# Mutating an antibody Fv against DNA primase

Our target is DNA primase from Alphaproteobacteria: MTQSCASTLTRSLLGPDIFGAVNAAALPRLETLCRTWAPGGVTRGAEYLALNPTRNDRSIGSFCVNLRTGRWADFATGDAGGDPIALYAYLHGLKQIDAARRLALELGVAT

We start from this Fv, with VH and VL each numbered sequentially: VH: QVQLVQSGAEVKKPGSSVKVSCKASGGTFDDGSMHWVRQAPGQGLEYLGYIIPFPNKANYNEKFKGRVTITADKSTSTAYMELSSLRSEDTAVYYCARTSGSAGEEALQYWGQGTMVTVSS VL: DVVMTQSPLSLPVTLGQPASISCRSSQSLLSSNGNTNLYWFQQRPGQSPRRLIYKASNRDSGVPDRFSGSGSGTDFTLKISRVEAEDVGVYYCMQSVQLPLTFGQGTKLEIK

Predicted structure:
């Protein structure tokens, strides 16, 4: 089974708030971040496919991150989100604001 | 704050179809998933399936394979669930429920008000 | 399918007393990264379900602190430290590790 997270839809905009700033900082580094957060994946074009660490996933194919847009989904469960902060929150079981703050610290983004 | 408003109650005959709508407001419709759950009178919750509006991907509980179709219209921020070949045991309240689009980990955080579908001769 | 089994199915409680609801899954809900994919919902009479607890132990915003969730693996508990009249309703556990998402049978909490 092959899944695609490809999207032509608009993505989060840069802005002065923490969410915009952190998402903007994460996007250029997203492949590196994903390989840290969900190791052992493969990159195919703009998509990173990996085992979903939030469940006992045993085969690559259902969990997918679009490295250009930051959109992500797990088609085995219906989990999905629209940006790197949502992905970080999902992978670490955090509220969105807490994820934004932690990811800001990791990326060196001033708030 | 995400809000989900569903279409009104329906009375249907066996063998027909019903299409229930769920309009989302607040949040970004494309950044999460919309799930459908039903509850027969006096009974528990039963999962039907989901759609992720972008990239417009739906998956279903295999129990309903071939009878349920879930779609989304992102221009109106509305998801639809259509159940065909209705039987009396399909009489239930049908709920849409949404995972927070930004968090992704928060399963079924927001719920619609429910749509009663009654299947009777 | 992951089978979710709740006990008790009917729970009469005296106002002000604690209540405890058990949920057991047919397979582990614990992931290798420490996430536990177990959720609790409350459904008051005539209302839609409302999520109370996510990831086994985290209270949703606006949920009173008398509600707490615990457990891991396959055994989970929802506790209400002092039951109030507004707590009447049916409580469901749910797993989100695989499709179909599945719920326990429900526990009907009533005031004696």
């Amino acid at each position: 089974m092959t899944q695609s997270c490809a999207s032509t839809l608009t993505r989060s905009l840069l802005g002065p708030d923490i969410f915009g700033a952190v998402n903007a900082a994460a996007l250029p580094r997203l492949e590196t971040l994903c390989r840290t957060w969900a190791p052992g994946g493969v990159t195919r074009g703009a998509e990173y496919l990996a085992l979903n660490p939030t469940r006992n996933d045993r085969s690559i194919g259902s969990f997918c991150v679009n490295l250009r847009t930051g959109r992500w989904a797990d088609f085995a469960t219906g989990d999905a989100g629209g940006d790197p902060i949502a992905l970080y929150a999902y992978l670490h079981g955090l509220k969105q604001i807490d994820a934004a703050r932690r990811l800001a610290l990791e990326l060196g983004v001033a708030t | 704050q995400v809000q989900l408003v569903q279409s009104g109650a329906e009375v249907k005959k066996p063998g027909s179809s019903v299409k229930v709508s769920c309009k989302a407001s607040g949040g970004t419709f494309d950044d999460g998933s919309m799930h459908w759950v039903r509850q027969a009178p006096g009974q528990g919750l039963e999962y039907l399936g989901y759609i992720i509006p972008f990239p417009n991907k739906a998956n279903y509980n295999e129990k309903f394979k071939g009878r349920v179709t879930i779609t989304a219209d992102k221009s109106t921020s509305t998801a639809y669930m259509e159940l065909s070949s209705l039987r009396s045991e399909d009489t239930a309240v049908y709920y849409c429920a949404r995972t927070s689009g930004s968090a992704g980990e928060e399963a079924l955080q927001y719920w619609g008000q429910g749509t009663m579908v009654t299947v009777s001769s | 399918d992951v089978v979710m089994t709740q006990s008790p199915l009917s729970l009469p409680v005296t106002l002000g007393q604690p209540a405890s609801i058990s949920c057991r899954s047919s397979q582990s809900l614990l992931s290798s990264n420490g996430n536990t994919n177990l959720y609790w919902f409350q459904q008051r009479p005539g209302q839609s379900p409302r999520r109370l607890i996510y990831k086994a132990s985290n209270r949703d915003s606006g949920v009173p602190d008398r509600f707490s969730g615990s457990g891991s693996g396959t055994d989970f508990t929802l506790k209400i430290s002092r039951v109030e009249a507004e707590d009447v309703g049916v409580y469901y556990c749910m797993q989100s590790v695989q499709l179909p998402l599945t719920f326990g049978q429900g526990t009907k909490l009533e005031i004696k």

Every structure and binding outcome we discuss is computed rather than measured.

## Round 1: VL S31N and L99V

There is reason to expect that VL S31N with L99V makes binding neither stronger nor weaker. Asn31 moves serine's hydrogen bond from the backbone of target Pro53 to that of Thr54, while VL Asn33 stops packing against Pro53. Val99, like leucine, rests on target Ala76 and Thr77. We keep the starting design as the parent sequence.

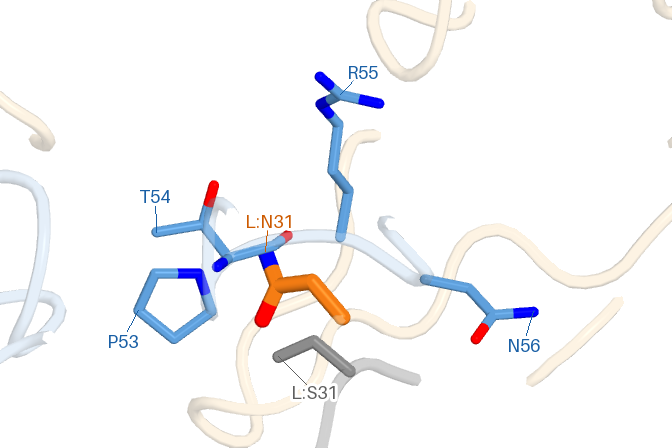
VL S31N beside target Pro53 to Asn56, with the old side chain gray, the new one orange and target residues blue. Dashes in these pictures mark polar contacts in a single prediction; some don't hold up in repeat predictions, and the text doesn't count them.

## Round 2: VL L99Y

Introduced into the binder, VL L99Y gives a predicted affinity that is severely compromised. Leucine lies against target Ala76 and Thr77, with a backbone hydrogen bond to Ala76. With tyrosine, no reliable binding arrangement emerges, so we can only suspect that the ring is too bulky. Leucine stays.

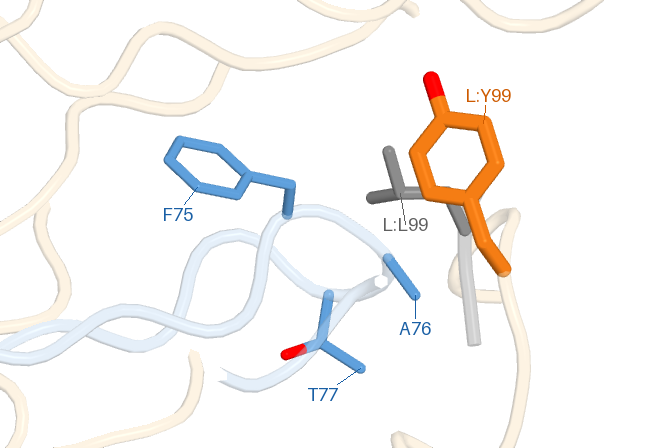
VL L99Y with target Phe75, Ala76 and Thr77.

## Round 3: VH P55S

For VH P55S, we compute tighter binding. Proline and serine both touch target Phe75, so the contacts don't explain the gain; perhaps removing proline's constraint lets CDR-H2 settle more comfortably. Ser55 enters the parent sequence.

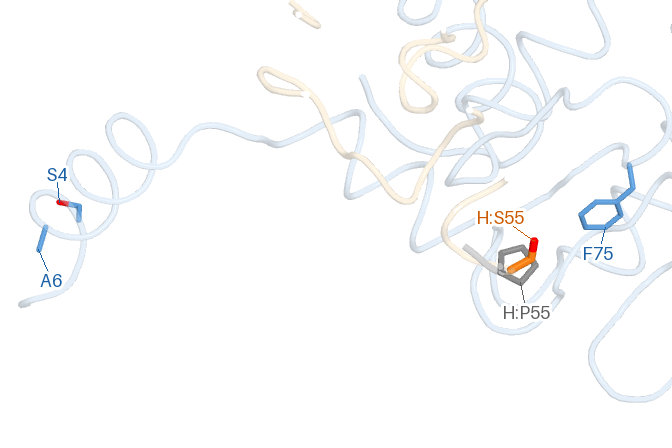
VH P55S with target Ser4, Ala6 and Phe75.

## Round 4: VH F54Y

As far as predicted binding goes, VH F54Y is detrimental. This CDR-H2 phenylalanine lies across Arg71 and Trp72 on a target strand. Tyrosine keeps only Arg71, and VH Ala103 also loses target Gln96. The added hydroxyl may be hard to accommodate here, and the mutation is dropped.

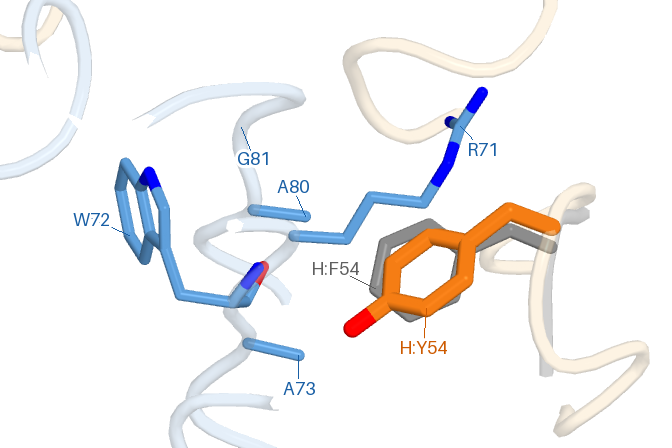
VH F54Y near target Arg71, Trp72 and Ala73.

## Round 5: VL S31R

We have reason to expect that VL S31R makes binding stronger. In the current parent sequence, this CDR-L1 serine hydrogen-bonds to the backbone of target Thr54. Arginine keeps that bond, adds others to target Thr54 and Tyr90, and forms a salt bridge with Asp79. VL Ser32 and Asn33 gain hydrogen bonds too.

Arginine's reach and charge apparently outweigh some lost packing, both against target Arg55 and on the VH side. We carry Arg31 forward.

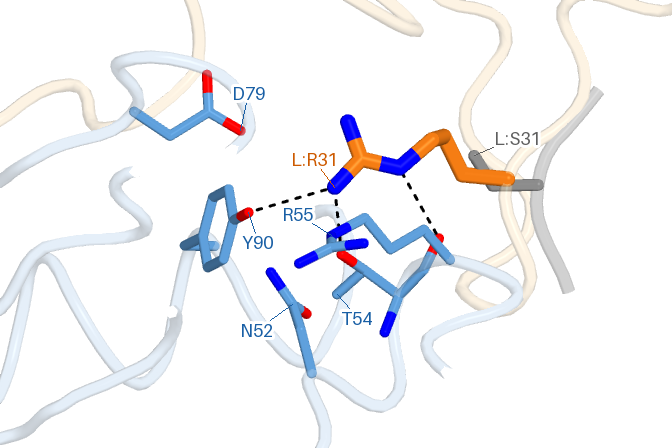
VL S31R with target Thr54, Asp79 and Tyr90, the old binder overlaid on the new pose.

## Round 6: VH D31T

Placed in CDR-H1, VH D31T leaves the modelled affinity about the same. Aspartate makes a salt bridge with target Arg71 and a backbone hydrogen bond with Gly82; threonine retains only the packing against Gly82. Salt bridges can be worth little when water competes for the charges, which may apply here. We keep Asp31.

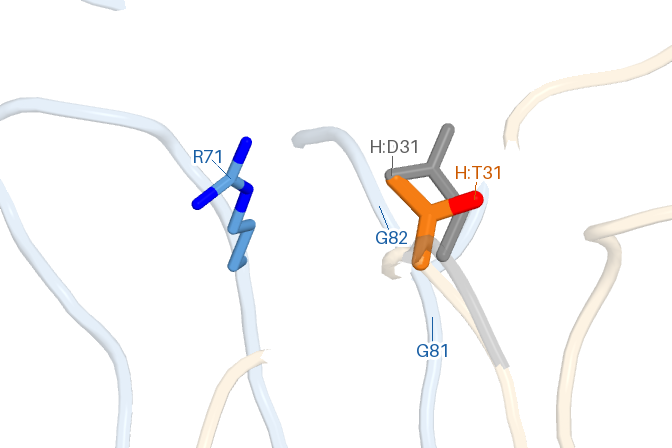
VH D31T with target Arg71, Gly81 and Gly82.

## Round 7: VH G101V

The computation for VH G101V gives far weaker binding. This CDR-H3 glycine bonds backbone to backbone with target Gly82, and the valine variant cannot be placed on the target with confidence. Such a close approach probably leaves no room for a branched side chain. Glycine stays.

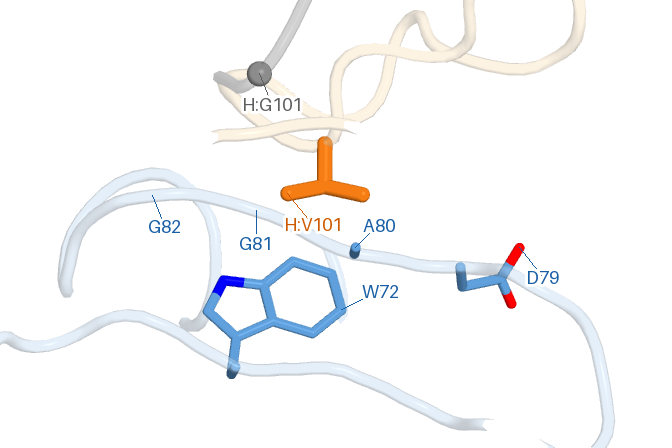
VH G101V overlaid on the earlier pose, near target Trp72 and Asp79 to Gly82.

## Round 8: VH D30S

For binding the target, VH D30S is predicted to be neutral. This CDR-H1 aspartate leans on target Arg71 and pairs with its charge, whereas serine only grazes it. Neighboring VH Asp31 may make that salt bridge dispensable. The parent sequence is unchanged.

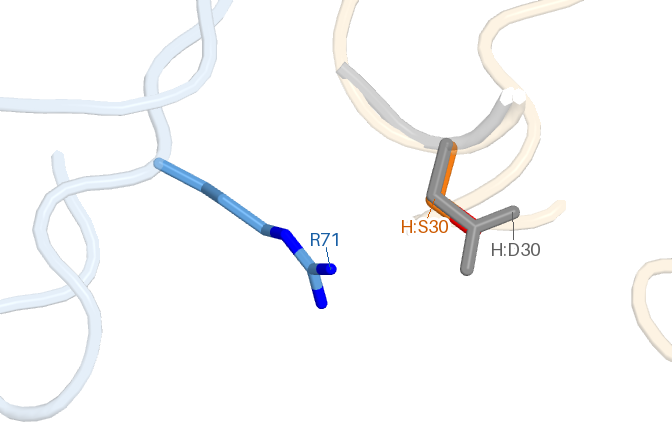
VH D30S with target Arg71.

## Round 9: VH F54W

We can expect VH F54W to strengthen binding. Tryptophan keeps phenylalanine's contacts with target Arg71 and Trp72 and extends to Asn66 and Ala73. Remembering tyrosine, we infer that these strands reward a broader ring surface rather than an added polar tip. Trp54 joins the parent sequence.

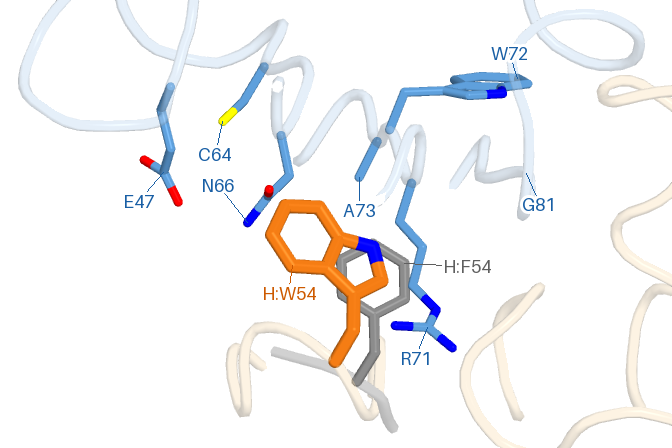
VH F54W with target Asn66, Arg71, Trp72 and Ala73.

## Round 10: VL L99Q

Introduced into CDR-L3, VL L99Q conserves the predicted affinity. Glutamine gives up leucine's contact with target Ala76 but hydrogen-bonds to the Thr77 backbone. Elsewhere, VH Tyr50 and Trp54 gain packing while VH Asn59 loses its bond to target Phe75. The trades seem to cancel, and we retain leucine.

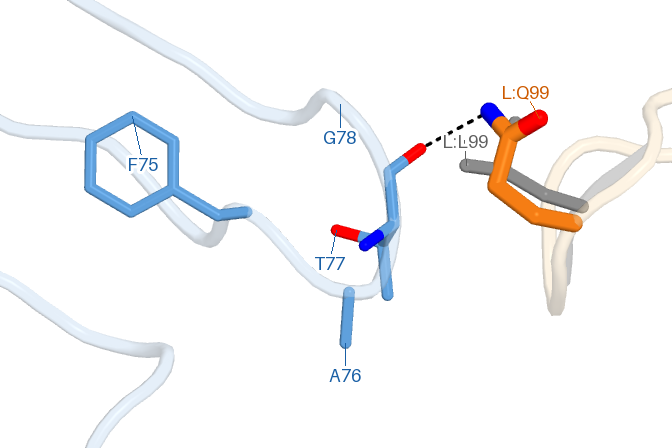
VL L99Q with target Phe75 to Gly78.

## Round 11: VH S33M and VL S32Y

For VH S33M with VL S32Y, we compute weaker binding. Methionine exchanges serine's hydrogen bond to the target Gly78 backbone for packing against Gly78 and Ala80. Tyrosine spreads from target Thr54 across Pro53 to Asn56.

Despite these and other new contacts, VH Asp31 loses its hold on target Arg71 and Gly82, and VH Glu105 comes close to the likewise negative target Asp79. That may be the cost, though we cannot assign it to either mutation. Neither is kept.

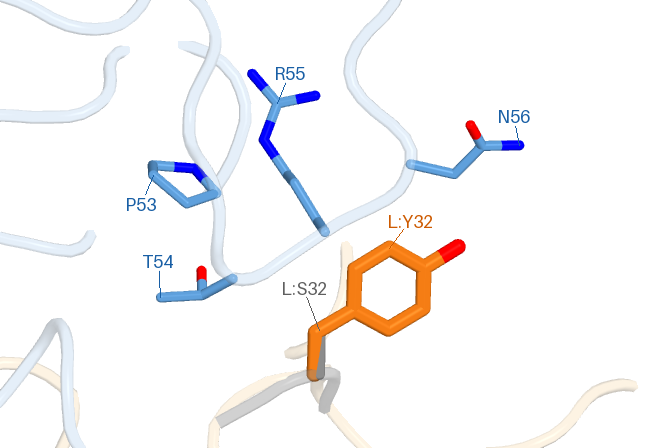
VL S32Y with target Pro53 to Asn56.

## Round 12: VL N35Y and K55S

Where modelled binding is concerned, VL N35Y with K55S is detrimental. Asn35 rests on target Gly93 and Lys55 brushes target Leu94, but neither replacement maintains a contact. VL Ser32 meanwhile swaps packing for hydrogen bonds. Losing this edge of the interface may explain the result, though the two effects aren't separable. We drop both.

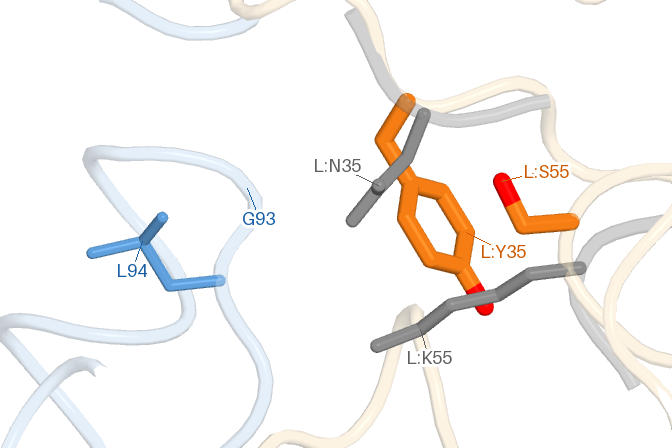
VL N35Y and K55S with target Gly93 and Leu94.

## Round 13: VH S55F and G104Y

We expect VH S55F with G104Y to leave binding much as it is. Where serine touches only target Phe75, phenylalanine also reaches Cys64 and Arg71 to Ala73. However, VH Trp54 trades target Asn66 and Trp72 for Thr69, so the neighboring rings may compete for one surface. Tyr104 finds no lasting partner, where glycine skims target Asp79 and Tyr90. The parent sequence stands.

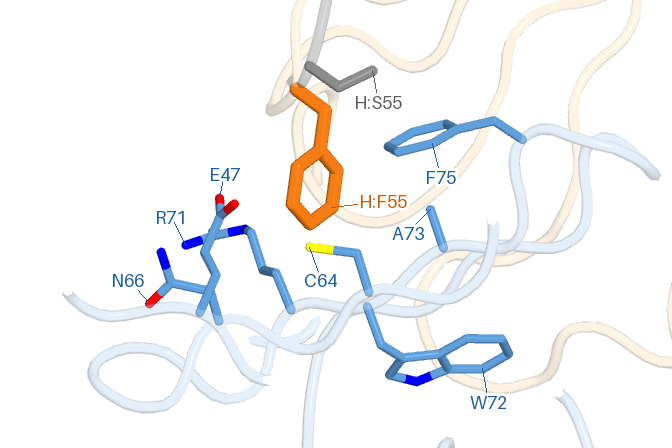
VH S55F with target Cys64, Arg71 to Ala73 and Phe75.

## Round 14: VL N33D

Put into CDR-L1, VL N33D sharply compromises the predicted affinity. Asparagine touches target Thr54 and Gly93 and hydrogen-bonds to the Tyr90 backbone. Aspartate keeps only Thr54, the binder shifts, and both chains lose contacts. The likely reason is that an amide can donate a hydrogen bond to a backbone carbonyl, and a carboxylate cannot. Asparagine stays.

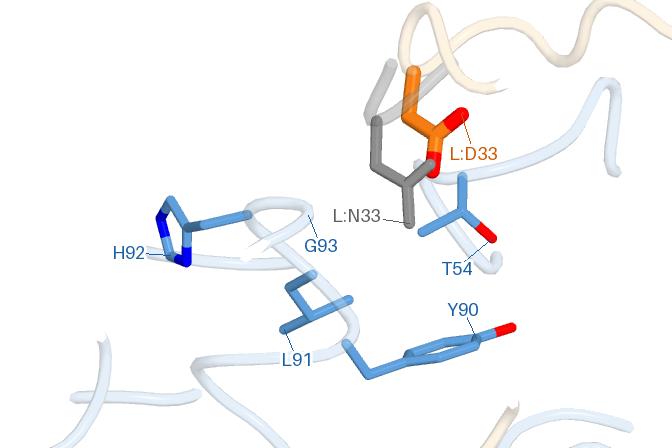
VL N33D with target Thr54 and Tyr90 to Gly93.

## Round 15: VH W54L

With VH W54L, computed binding is much weaker. Tryptophan covers target Asn66, Arg71, Trp72 and Ala73, while leucine reaches Arg71 alone. Hydrophobicity by itself appears insufficient without a broad, flat face. We keep tryptophan.

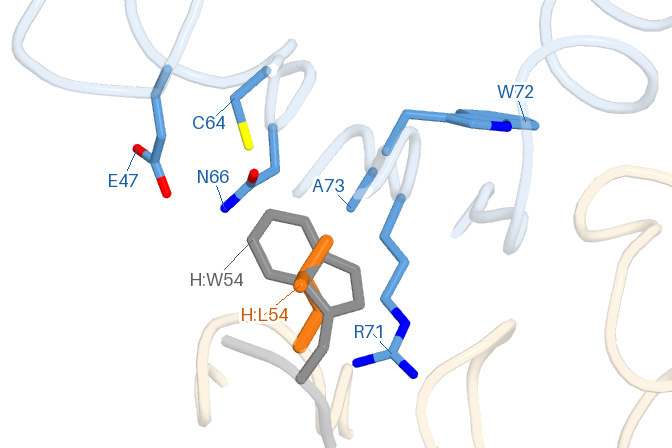
VH W54L with target Asn66, Arg71, Trp72 and Ala73.

## Round 16: VH D30E and VL L101Y

As far as predicted binding goes, VH D30E with VL L101Y is beneficial. Glutamate preserves the packing and salt bridge with target Arg71 and adds a hydrogen bond from its own backbone. In CDR-L3, where Leu101 has no consistent partner, tyrosine hydrogen-bonds to the target Thr77 backbone.

VH Ala103 regains target Gln96, while VH Ser33 and Ile52 lose target Gly78. Either mutation, or both, could supply the gain, and we carry them forward together.

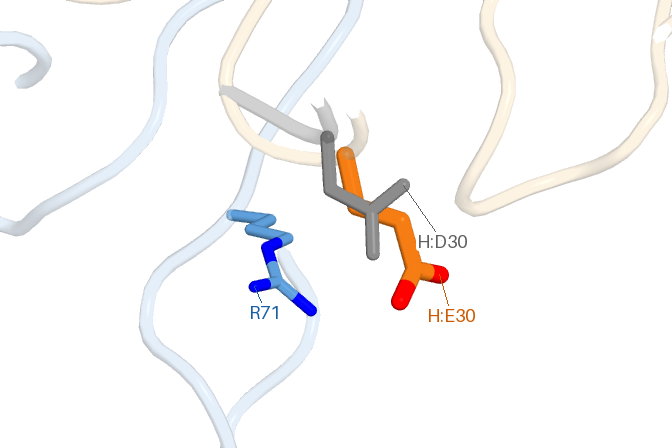
VH D30E with target Arg71.

## What this target wants from a binder

The best design carries VH D30E, F54W and P55S with VL S31R and L101Y. It is predicted to bind far better than the start, through a confidently modelled interface.

Here is its sequence: VH: QVQLVQSGAEVKKPGSSVKVSCKASGGTFEDGSMHWVRQAPGQGLEYLGYIIPWSNKANYNEKFKGRVTITADKSTSTAYMELSSLRSEDTAVYYCARTSGSAGEEALQYWGQGTMVTVSS VL: DVVMTQSPLSLPVTLGQPASISCRSSQSLLRSNGNTNLYWFQQRPGQSPRRLIYKASNRDSGVPDRFSGSGSGTDFTLKISRVEAEDVGVYYCMQSVQLPYTFGQGTKLEIK

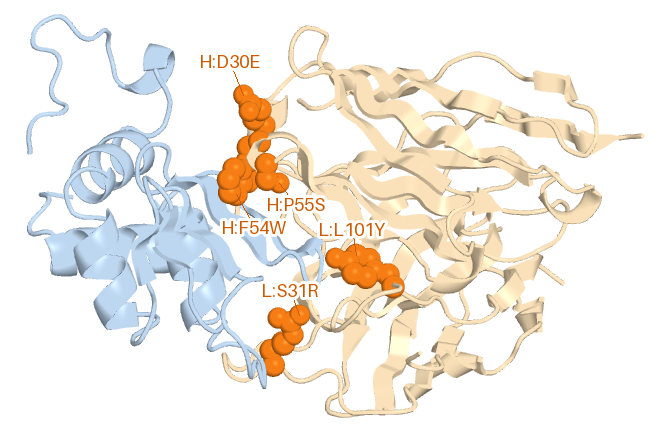
The whole final complex, target pale blue and binder pale orange, with side chains that differ from the start as orange spheres.

On VH, the predictions favor tryptophan at position 54 across the target's Asn66 and Arg71 to Ala73, and serine over proline at 55. VH Tyr50, Ile52, Lys57 and Asn59 gather around target Phe75, and glycine at VH 101 meets the backbone of target Gly82. Acidic residues at VH 30 and 31 pair with target Arg71, although either charge alone seems expendable.

On VL, they favor arginine at 31, reaching target Asp79 and Tyr90, and asparagine at 33 for the Tyr90 backbone. Position 99 accepts leucine, glutamine and apparently valine. Tyrosine at 101 is favored at least in combination with VH Glu30.

They argue against leucine or tyrosine at VH 54, valine at VH 101, aspartate at VL 33 and tyrosine at VL 99. They also give us no reason to add bulk that gains contacts at a neighbor's expense.